# Antibody replacements against a Syntaxin-6_N domain

The target is a Syntaxin-6_N domain-containing protein from Hymenolepididae.

Target sequence (residues cited without a prefix): MDRPDPFYVVRDEIVKSLSQARVEYEAWKHEVVTKSTNIKPMETALRESVRNIDWDLEDLQETVLIVEKNPSKFCISSEELRSRQQFLQEVKNIVKNVKDQLYDPNELITGIQKPIKFDVAIANNAVSGAANRLNQNMHHNLP

Starting antibody Fv (heavy chain H: and light chain L:, each numbered sequentially): VH: EVQLVESGGGLVKPGGSLKLSCTASGFTFSDYRMSWVRQTPEKRLEWVAFINRDGSKTYYPDTVKGRFTISRDNAENTLYLQMSSLKSEDTAIYYCARIAKLTIDYWGLGTTLTVSS VL: DIQMTQSPSSLSASLGGRVTITCKASQDYYNLVAWYQHKPGKGPRLLIHYGDILQPGIPSRFSGSGSGRDYSFSISNLEPEDVATYYCLQYLRRYSFGAGTKLELK

Here is the predicted structure of the unmutated complex.
């Protein structure tokens, strides 16, 4: 009936892209640690996936900013907004850490840096009904 | 009234360089993400550059990556596109574009780049 | 990545008539679709965003609809100023434009 909140649309794309990036990261990490000749194609794939997520983060941040600038137009709780901000920050941290390891993979080989975990916090399903009302308000009240 | 006015287009030989400018007025320029979009002679629209509000993040399609650089001067309300290693397929009308609510809501009148021997 | 297939490439229709233009994606749009009007010598003009939301100042004879991978744009009560090229845009990830539809009056 109601169309999804743009935040959740962009978030779901990021979750898909993180799953893909996780697979590419593990393959790249394996080739780096074993000093394989097959590193370059995997590095290229991972860099592209990270770039895609980085752009999606710009859009995700925009969906959060819209709510922050017009809180009276959106019926979003302080806890929901904080949950959105937490997700945004967690994905930003993953992206930064992958970029750092791509820049200097020797720190991963020497054990100075640990492998990256791609786990992100997702809002409790108990608020799905509130999310539907917020999606409707976000959709109809965009300035 | 929102206005975006591009300038700096012209005729350039292959391998050459050119810098486009876009002057913004009628809105708070630093509050908006910006883009350059071009229209080819075949009338296709192609996105070519994106920049966030403070200029710290930029993105390009593979067709122009490494050759084009988008930048902004928020104090002067101006968006730039530095183009180098130009090819005949870069011939197009270049539009300055404002991004709001995730999509492009205002475009300039365009400035024409022709890349020809 | 999302690929946009816009059809038809050209249309010819009578004053007062109705036309419909479609864009199909290789995956769901999630309503992140916009429609633009482009006349020579001007910049494109945003008509519709988020699938069916009309921009302020755009006549209600322009409309958008669709779901899933298929989106439509219609003009009713065609007027001479509607002679233009129309483009769809997906903005779910980056920007991909349809190839355009040139509208002419008979």
């Amino acid at each position: 009936m109601d169309r999804p909140d743009p935040f959740y649309v962009v978030r779901d794309e990021i979750v898909k892209s993180l799953s893909q990036a996780r697979v590419e990261y593990e393959a790249w990490k394996h080739e780096v640690v074993t000093k394989s000749t097959n590193i370059k194609p995997m590095e290229t794939a991972l860099r592209e996936s990270v770039r895609n997520i980085d752009w999606d983060l710009e859009d995700l941040q925009e969906t959060v900013l819209i709510v922050e600038k017009n809180p009276s137009k959106f019926c979003i709780s302080s806890e929901e907004l904080r949950s959105r901000q937490q997700f945004l920050q967690e994905v930003k941290n993953i992206v930064k850490n992958v970029k750092d390891q791509l820049y200097d993979p020797n720190e991963l080989i020497t054990g100075i840096q640990k492998p990256i975990k791609f786990d992100v916090a997702i809002a409790n399903n108990a608020v799905s009904g509130a999310a539907n009302r917020l999606n409707q308000n976000m959709h109809h009240n965009l300035p | 009234e929102v206005q975006l006015v591009e300038s700096g287009g012209g005729l350039v030989k292959p391998g050459g360089s050119l810098k486009l400018s876009c002057t913004a007025s009628g809105f708070t320029f630093s509050d908006y993400r910006m883009s350059w979009v071009r229209q080819t002679p075949e009338k296709r629209l192609e996105w070519v550059a994106f920049i966030n509000r403070d200029g710290s993040k930029t993105y390009y399609p593979d067709t122009v990556k490494g050759r084009f650089t988008i930048s902004r001067d928020n104090a002067e309300n101006t968006l730039y596109l530095q183009m180098s290693s130009l090819k005949s397929e870069d011939t197009a009308i270049y539009y300055c574009a404002r991004i709001a609510k995730l999509t492009i809501d205002y475009w300039g009148l365009g400035t024409t780049l022709t890349v020809s021997s | 990545d999302i690929q946009m297939t816009q059809s038809p490439s050209s249309l010819s229709a009578s004053l007062g008539g109705r036309v419909t233009i479609t864009c199909k994606a290789s995956q769901d749009y999630y309503n992140l679709v916009a429609w633009y009007q482009h006349k020579p010598g001007k910049g494109p003009r945003l008509l519709i965003h988020y699938g069916d939301i009309l921009q302020p100042g755009i006549p209600s004879r322009f409309s958008g609809s669709g779901s899933g991978r298929d989106y439509s744009f219609s003009i009713s009560n065609l007027e001479p100023e509607d002679v233009a090229t129309y483009y769809c845009l997906q903005y779910l990830r980056r920007y991909s434009f349809g190839a355009g539809t040139k509208l002419e009056l008979k």

All structures and effects described here come from computation, and none from experiment.

## H:Leu102 to Tyr

Following H:Leu102 to Tyr, in CDR-H3, the binder is predicted to bind less tightly than the starting design. Leucine packs against the target's Asp59, Glu62 and Thr63. Tyrosine reaches Pro6 but gives up Glu62, which suggests that the larger ring fits this helical surface less well. The starting design remains the current lead.

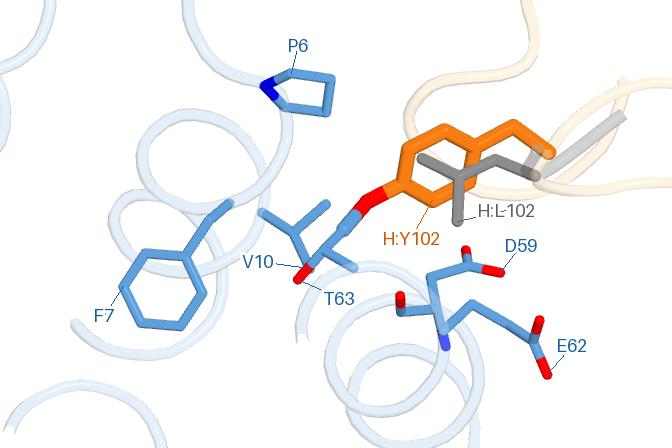
H:Leu102 to Tyr, with the old side chain in gray, the new one in orange, and target residues including Pro6, Asp59, Glu62 and Thr63 in blue. Throughout, dashed lines are the polar contacts of just the one model drawn; the description keeps to bonds found in a majority of the models.

## H:Arg33 to His

Assuming the binder acquires H:Arg33 to His, in CDR-H1, the complex is expected to be less stable. Arginine forms a salt bridge with Asp59 and packs against Glu62, whereas histidine only grazes Glu58 and Glu62. H:Phe50 and H:Asn52 also lose their packing on Glu58, so disturbed neighbours may contribute to the decline.

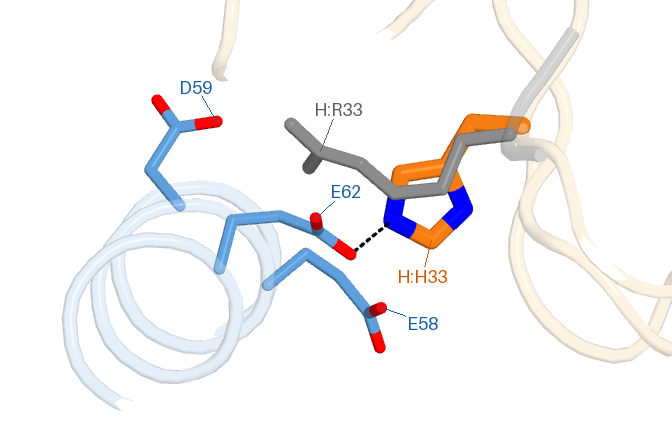
H:Arg33 to His beside target Glu58, Asp59 and Glu62.

## H:Arg33 to Asn

Relative to the current lead, H:Arg33 to Asn is predicted to bind about the same. Asparagine drops the salt bridge and merely brushes Glu58, but the neighbouring packing survives. Elsewhere, L:Tyr50 gains a hydrogen bond to Asn135 and L:Leu92 packs on Val9, possibly compensating. Arginine is retained.

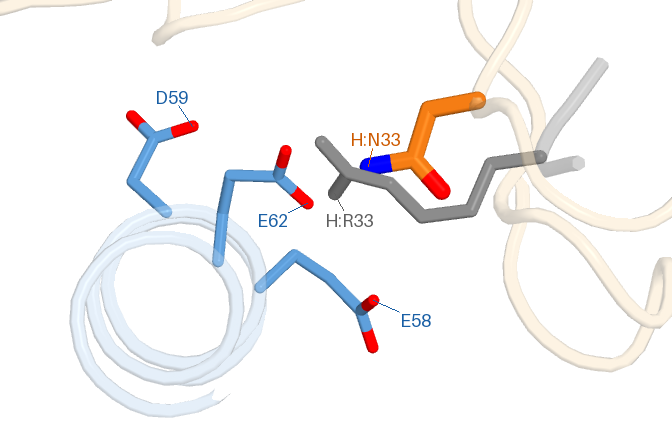
H:Arg33 to Asn with target Glu58, Asp59 and Glu62.

## H:Arg33 to Leu

After H:Arg33 to Leu, predicted binding is far weaker. No reliable bound arrangement emerges, so contacts cannot be compared. A plausible cause is that a purely hydrophobic side chain offers no polar partner to the acidic Glu58, Asp59 and Glu62.

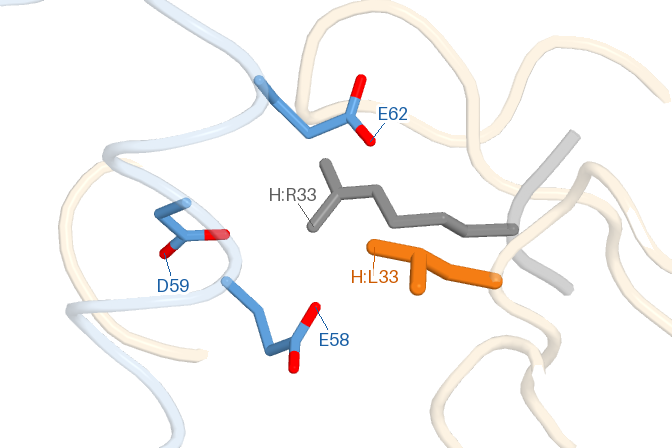
H:Arg33 to Leu near target Glu58, Asp59 and Glu62.

## L:Leu32 to Glu

With L:Leu32 to Glu, in CDR-L1, the modelled complex is far less stable. Leucine lies at the edge of Val9, while the variant cannot be placed on the target with confidence. Burying a carboxylate beside the nonpolar Pro6, Val9 and Val10 is likely to be costly. The current lead is unchanged.

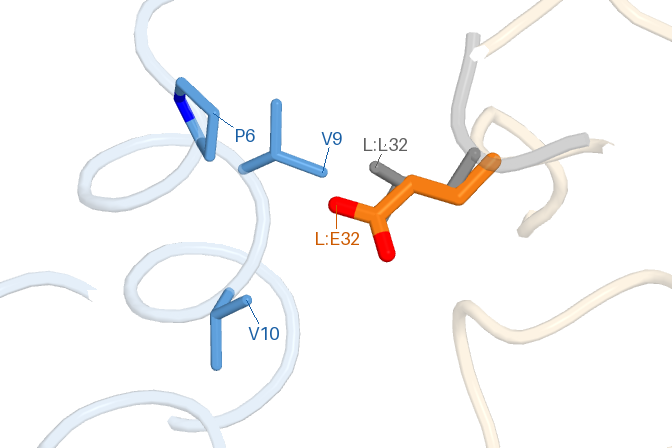
L:Leu32 to Glu, with the variant laid onto the earlier pose beside target Pro6, Val9 and Val10.

## H:Lys101 to Leu

Compared with the current lead, H:Lys101 to Leu, in CDR-H3, is predicted to bind better. Lysine packs only on Ile66, while leucine covers Glu62, Thr63 and Ile66, taking over the Glu62 contact from H:Leu102. L:Arg93 also gains a salt bridge with Glu13. The benefit may come from removing a charge that has no partner beside hydrophobic Ile66. This variant becomes the current lead.

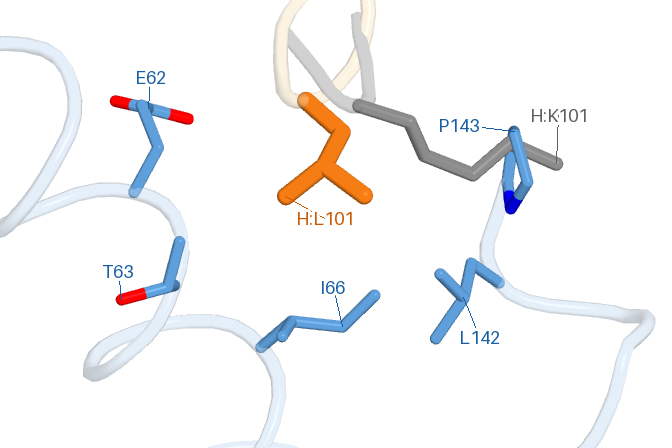
H:Lys101 to Leu with target Glu62, Thr63 and Ile66.

## L:Ile53 to Leu

Following L:Ile53 to Leu, in CDR-L2, the binder is predicted to bind about as tightly as the current lead. Isoleucine makes no lasting target contact, and leucine only skims Arg3 and His139. An isomer of the same size apparently adds too little reach, and isoleucine stays.

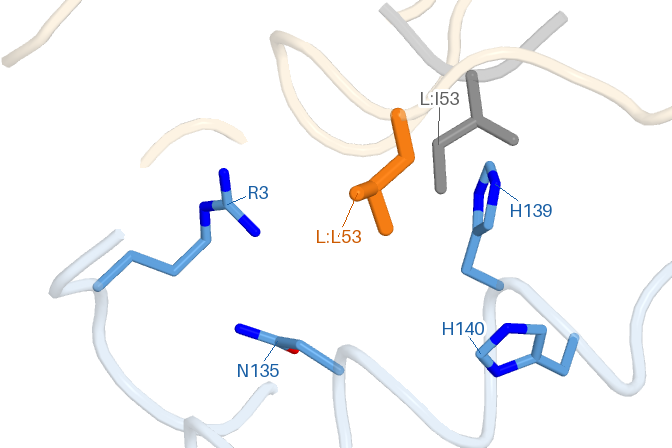
L:Ile53 to Leu near target Arg3, Asn135, His139 and His140.

## L:Leu32 to Phe

Assuming the binder acquires L:Leu32 to Phe, the complex is expected to be about as stable as before. The ring turns a marginal contact with Val9 into packing on Pro6, Val9 and Val10. This fits a preference for nonpolar side chains here, but the contacts do not explain why the extra packing brings no gain. Leucine is kept.

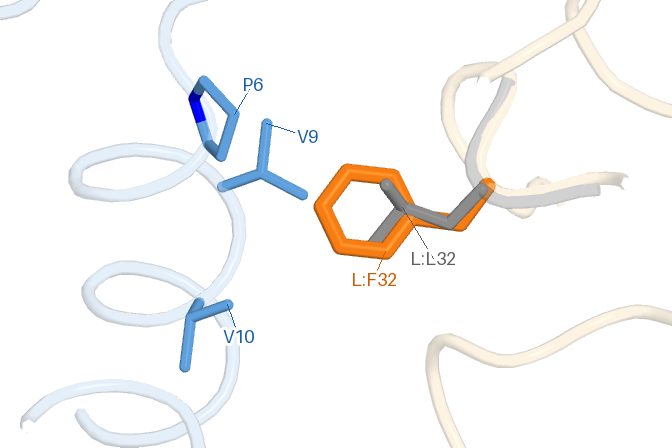
L:Leu32 to Phe beside target Pro6, Val9 and Val10.

## H:Thr58 to Tyr

Relative to the current lead, H:Thr58 to Tyr, in CDR-H2, is expected to bind about the same. Threonine makes only slight contact with Arg51, and tyrosine hydrogen-bonds to it through its own backbone. That bond needs no particular side chain, so the ring appears to add little and is not carried forward.

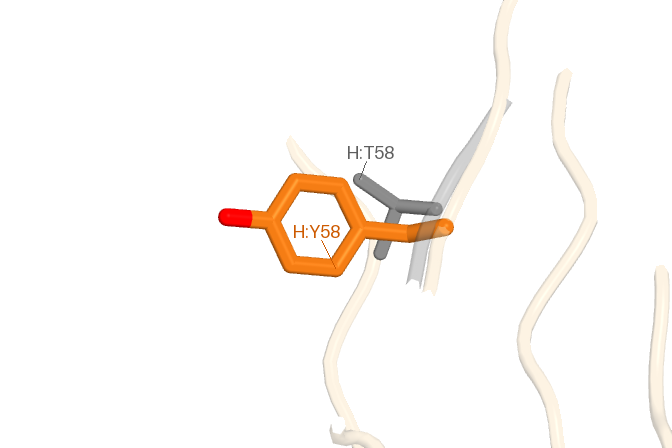
H:Thr58 to Tyr, with no target residue close enough to be drawn.

## H:Arg53 to Asp

After H:Arg53 to Asp, in CDR-H2, the binder is predicted to bind less tightly. Arginine forms a salt bridge with Glu62 and packs on Leu65, whereas aspartate holds no consistent contact. The short, negative side chain presumably can neither reach the helix nor complement its charge.

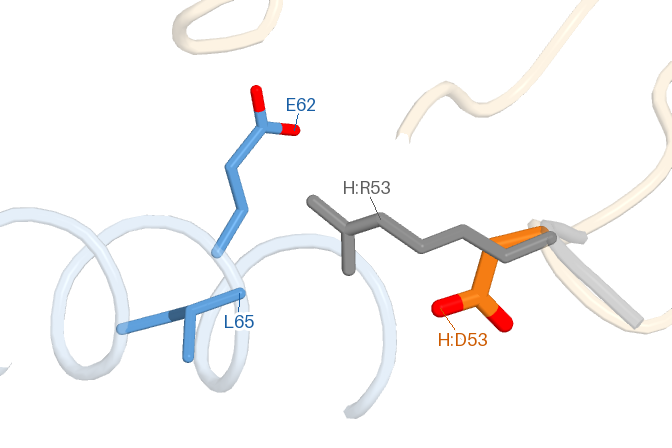
H:Arg53 to Asp with target Glu62 and Leu65.

## H:Leu101 to Gln

With H:Leu101 to Gln, the modelled complex is about as stable as before. Glutamine keeps Ile66 but releases Glu62 and Thr63, and H:Leu102 resumes packing on Glu62. Glutamine thus makes the same contact as the original lysine yet matches leucine, suggesting that neutrality matters more here than broad packing. Leucine remains in the current lead.

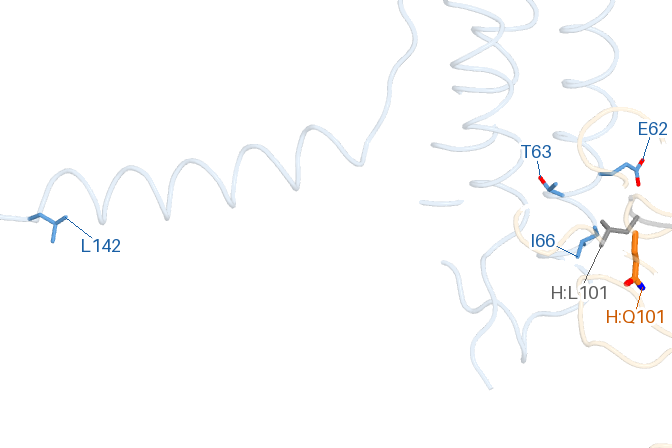
H:Leu101 to Gln beside target Glu62, Thr63 and Ile66.

## H:Arg33 to Lys

Compared with the current lead, H:Arg33 to Lys is predicted to bind worse. Arginine now bridges both Asp59 and Glu62, while lysine turns to Glu58, forming a salt bridge and a hydrogen bond to its backbone. Since neutral asparagine is tolerated in the earlier round and lysine is not, charge alone does not explain this position. Side-chain geometry may matter as well.

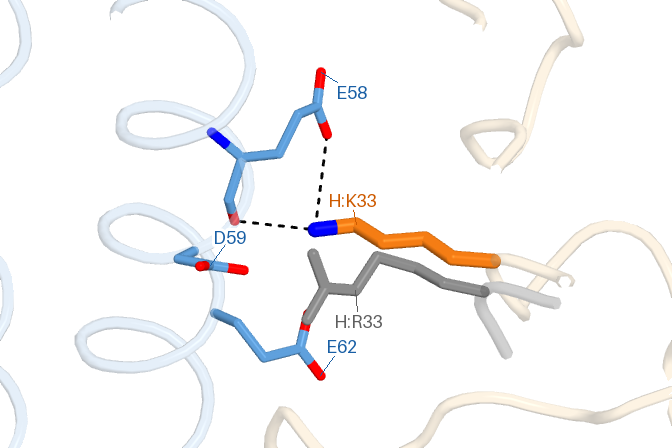
H:Arg33 to Lys among target Glu58, Asp59 and Glu62.

## H:Lys57 to Ala

Following H:Lys57 to Ala, in CDR-H2, predicted binding is weaker. Lysine forms salt bridges with Asp54 and Glu58, which lie one helical turn apart, and packs along Glu58. Alanine scarcely reaches Glu58. No other contact changes, so the loss most likely reflects the missing charge and length.

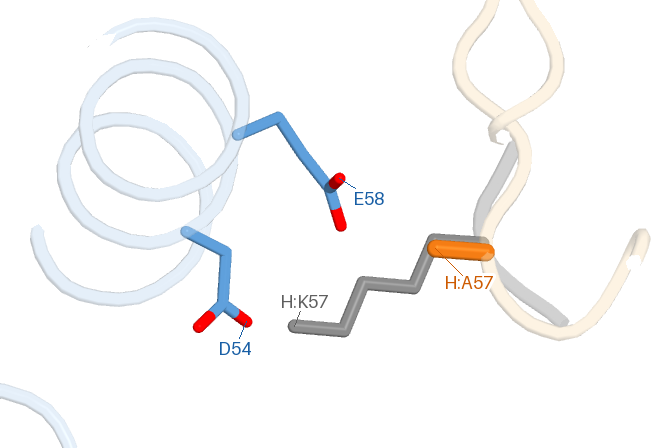
H:Lys57 to Ala with target Asp54 and Glu58.

## L:Arg93 to Asn

Assuming the binder acquires L:Arg93 to Asn, in CDR-L3, the complex is expected to be about as stable as before. Arginine packs on Glu13 and forms a salt bridge with it, while asparagine makes no sustained contact. New packing of L:Asn31 on Arg3, H:Leu101 on Met138 and L:His49 on His139 may offset the loss. Arginine stays.

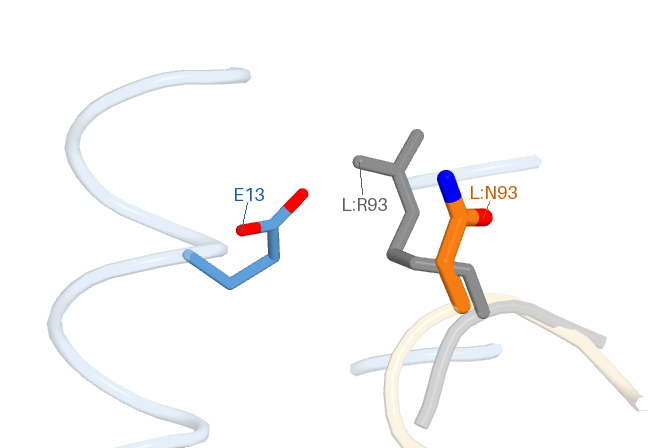
L:Arg93 to Asn beside target Glu13.

## L:Tyr95 to Leu

Relative to the current lead, L:Tyr95 to Leu, in CDR-L3, is predicted to bind about the same. Tyrosine packs on Trp55 and leucine does not. The contact may be redundant, because H:Trp47, H:Phe50 and H:Tyr59 also surround Trp55. The replacement is not adopted.

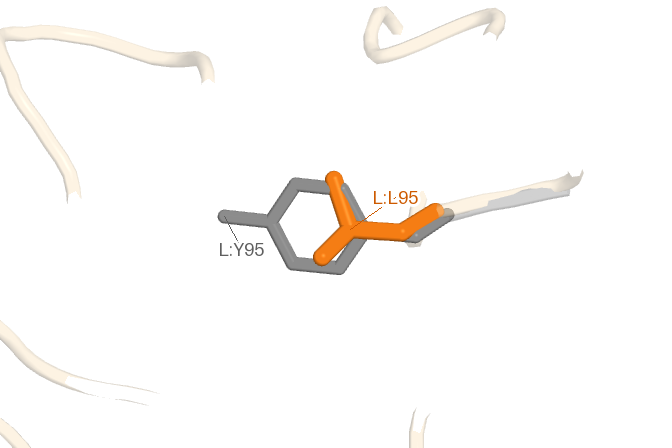
L:Tyr95 to Leu, with the old binder laid onto the new pose and no target residue near enough to be drawn.

## L:Ile53 to Phe

After L:Ile53 to Phe, the binder is predicted to bind more tightly. Where isoleucine has no regular partner, phenylalanine packs on Arg3 and Pro4 in the target's N-terminal loop, although L:Tyr95 loses its contact with Trp55. The larger, flat ring seems to span a gap that neither isoleucine nor leucine fills. This variant becomes the current lead.

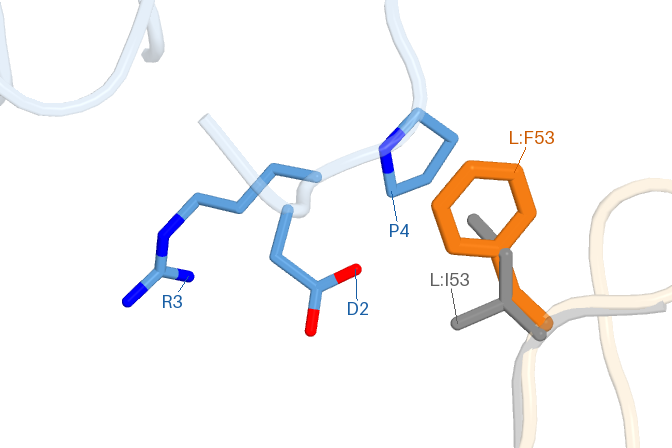
L:Ile53 to Phe, with the old binder laid onto the new pose beside target Asp2, Arg3 and Pro4.

## The resulting design

The best design overall carries H:Lys101 to Leu and L:Ile53 to Phe. It is predicted to bind far better than the starting design, and its interface is modelled with confidence.

Final sequence: VH: EVQLVESGGGLVKPGGSLKLSCTASGFTFSDYRMSWVRQTPEKRLEWVAFINRDGSKTYYPDTVKGRFTISRDNAENTLYLQMSSLKSEDTAIYYCARIALLTIDYWGLGTTLTVSS VL: DIQMTQSPSSLSASLGGRVTITCKASQDYYNLVAWYQHKPGKGPRLLIHYGDFLQPGIPSRFSGSGSGRDYSFSISNLEPEDVATYYCLQYLRRYSFGAGTKLELK

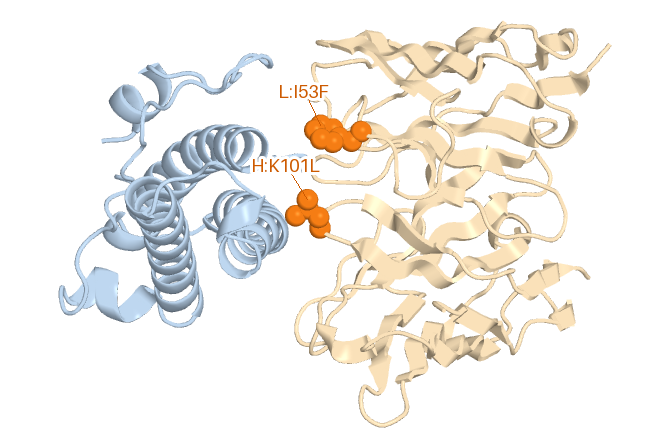
The whole final complex, with the target in pale blue, the binder in pale orange and the side chains that differ from the start as orange spheres.

## What the predictions favor

Along the target's acidic helix, the predictions favor long, basic side chains: H:Lys57 for Asp54 and Glu58, H:Arg53 for Glu62, and H:Arg33 for Asp59 and Glu62. Among the alternatives tried at H:33, only asparagine matches arginine. Near Ile66, they favor an uncharged H:101, either leucine or glutamine, with leucine beside it at H:102.

On the light chain, they favor an aromatic ring at L:53 against Arg3 and Pro4, and a nonpolar L:32 beside Val9. H:Trp47, H:Phe50 and H:Tyr59 pack on Trp55 in the final model, although their importance is untested. H:58, L:93 and L:95 each tolerate the one replacement tried.

The predictions argue most strongly against leucine at H:33 and glutamate at L:32. They also disfavor histidine or lysine at H:33, aspartate at H:53, alanine at H:57, lysine at H:101 and tyrosine at H:102.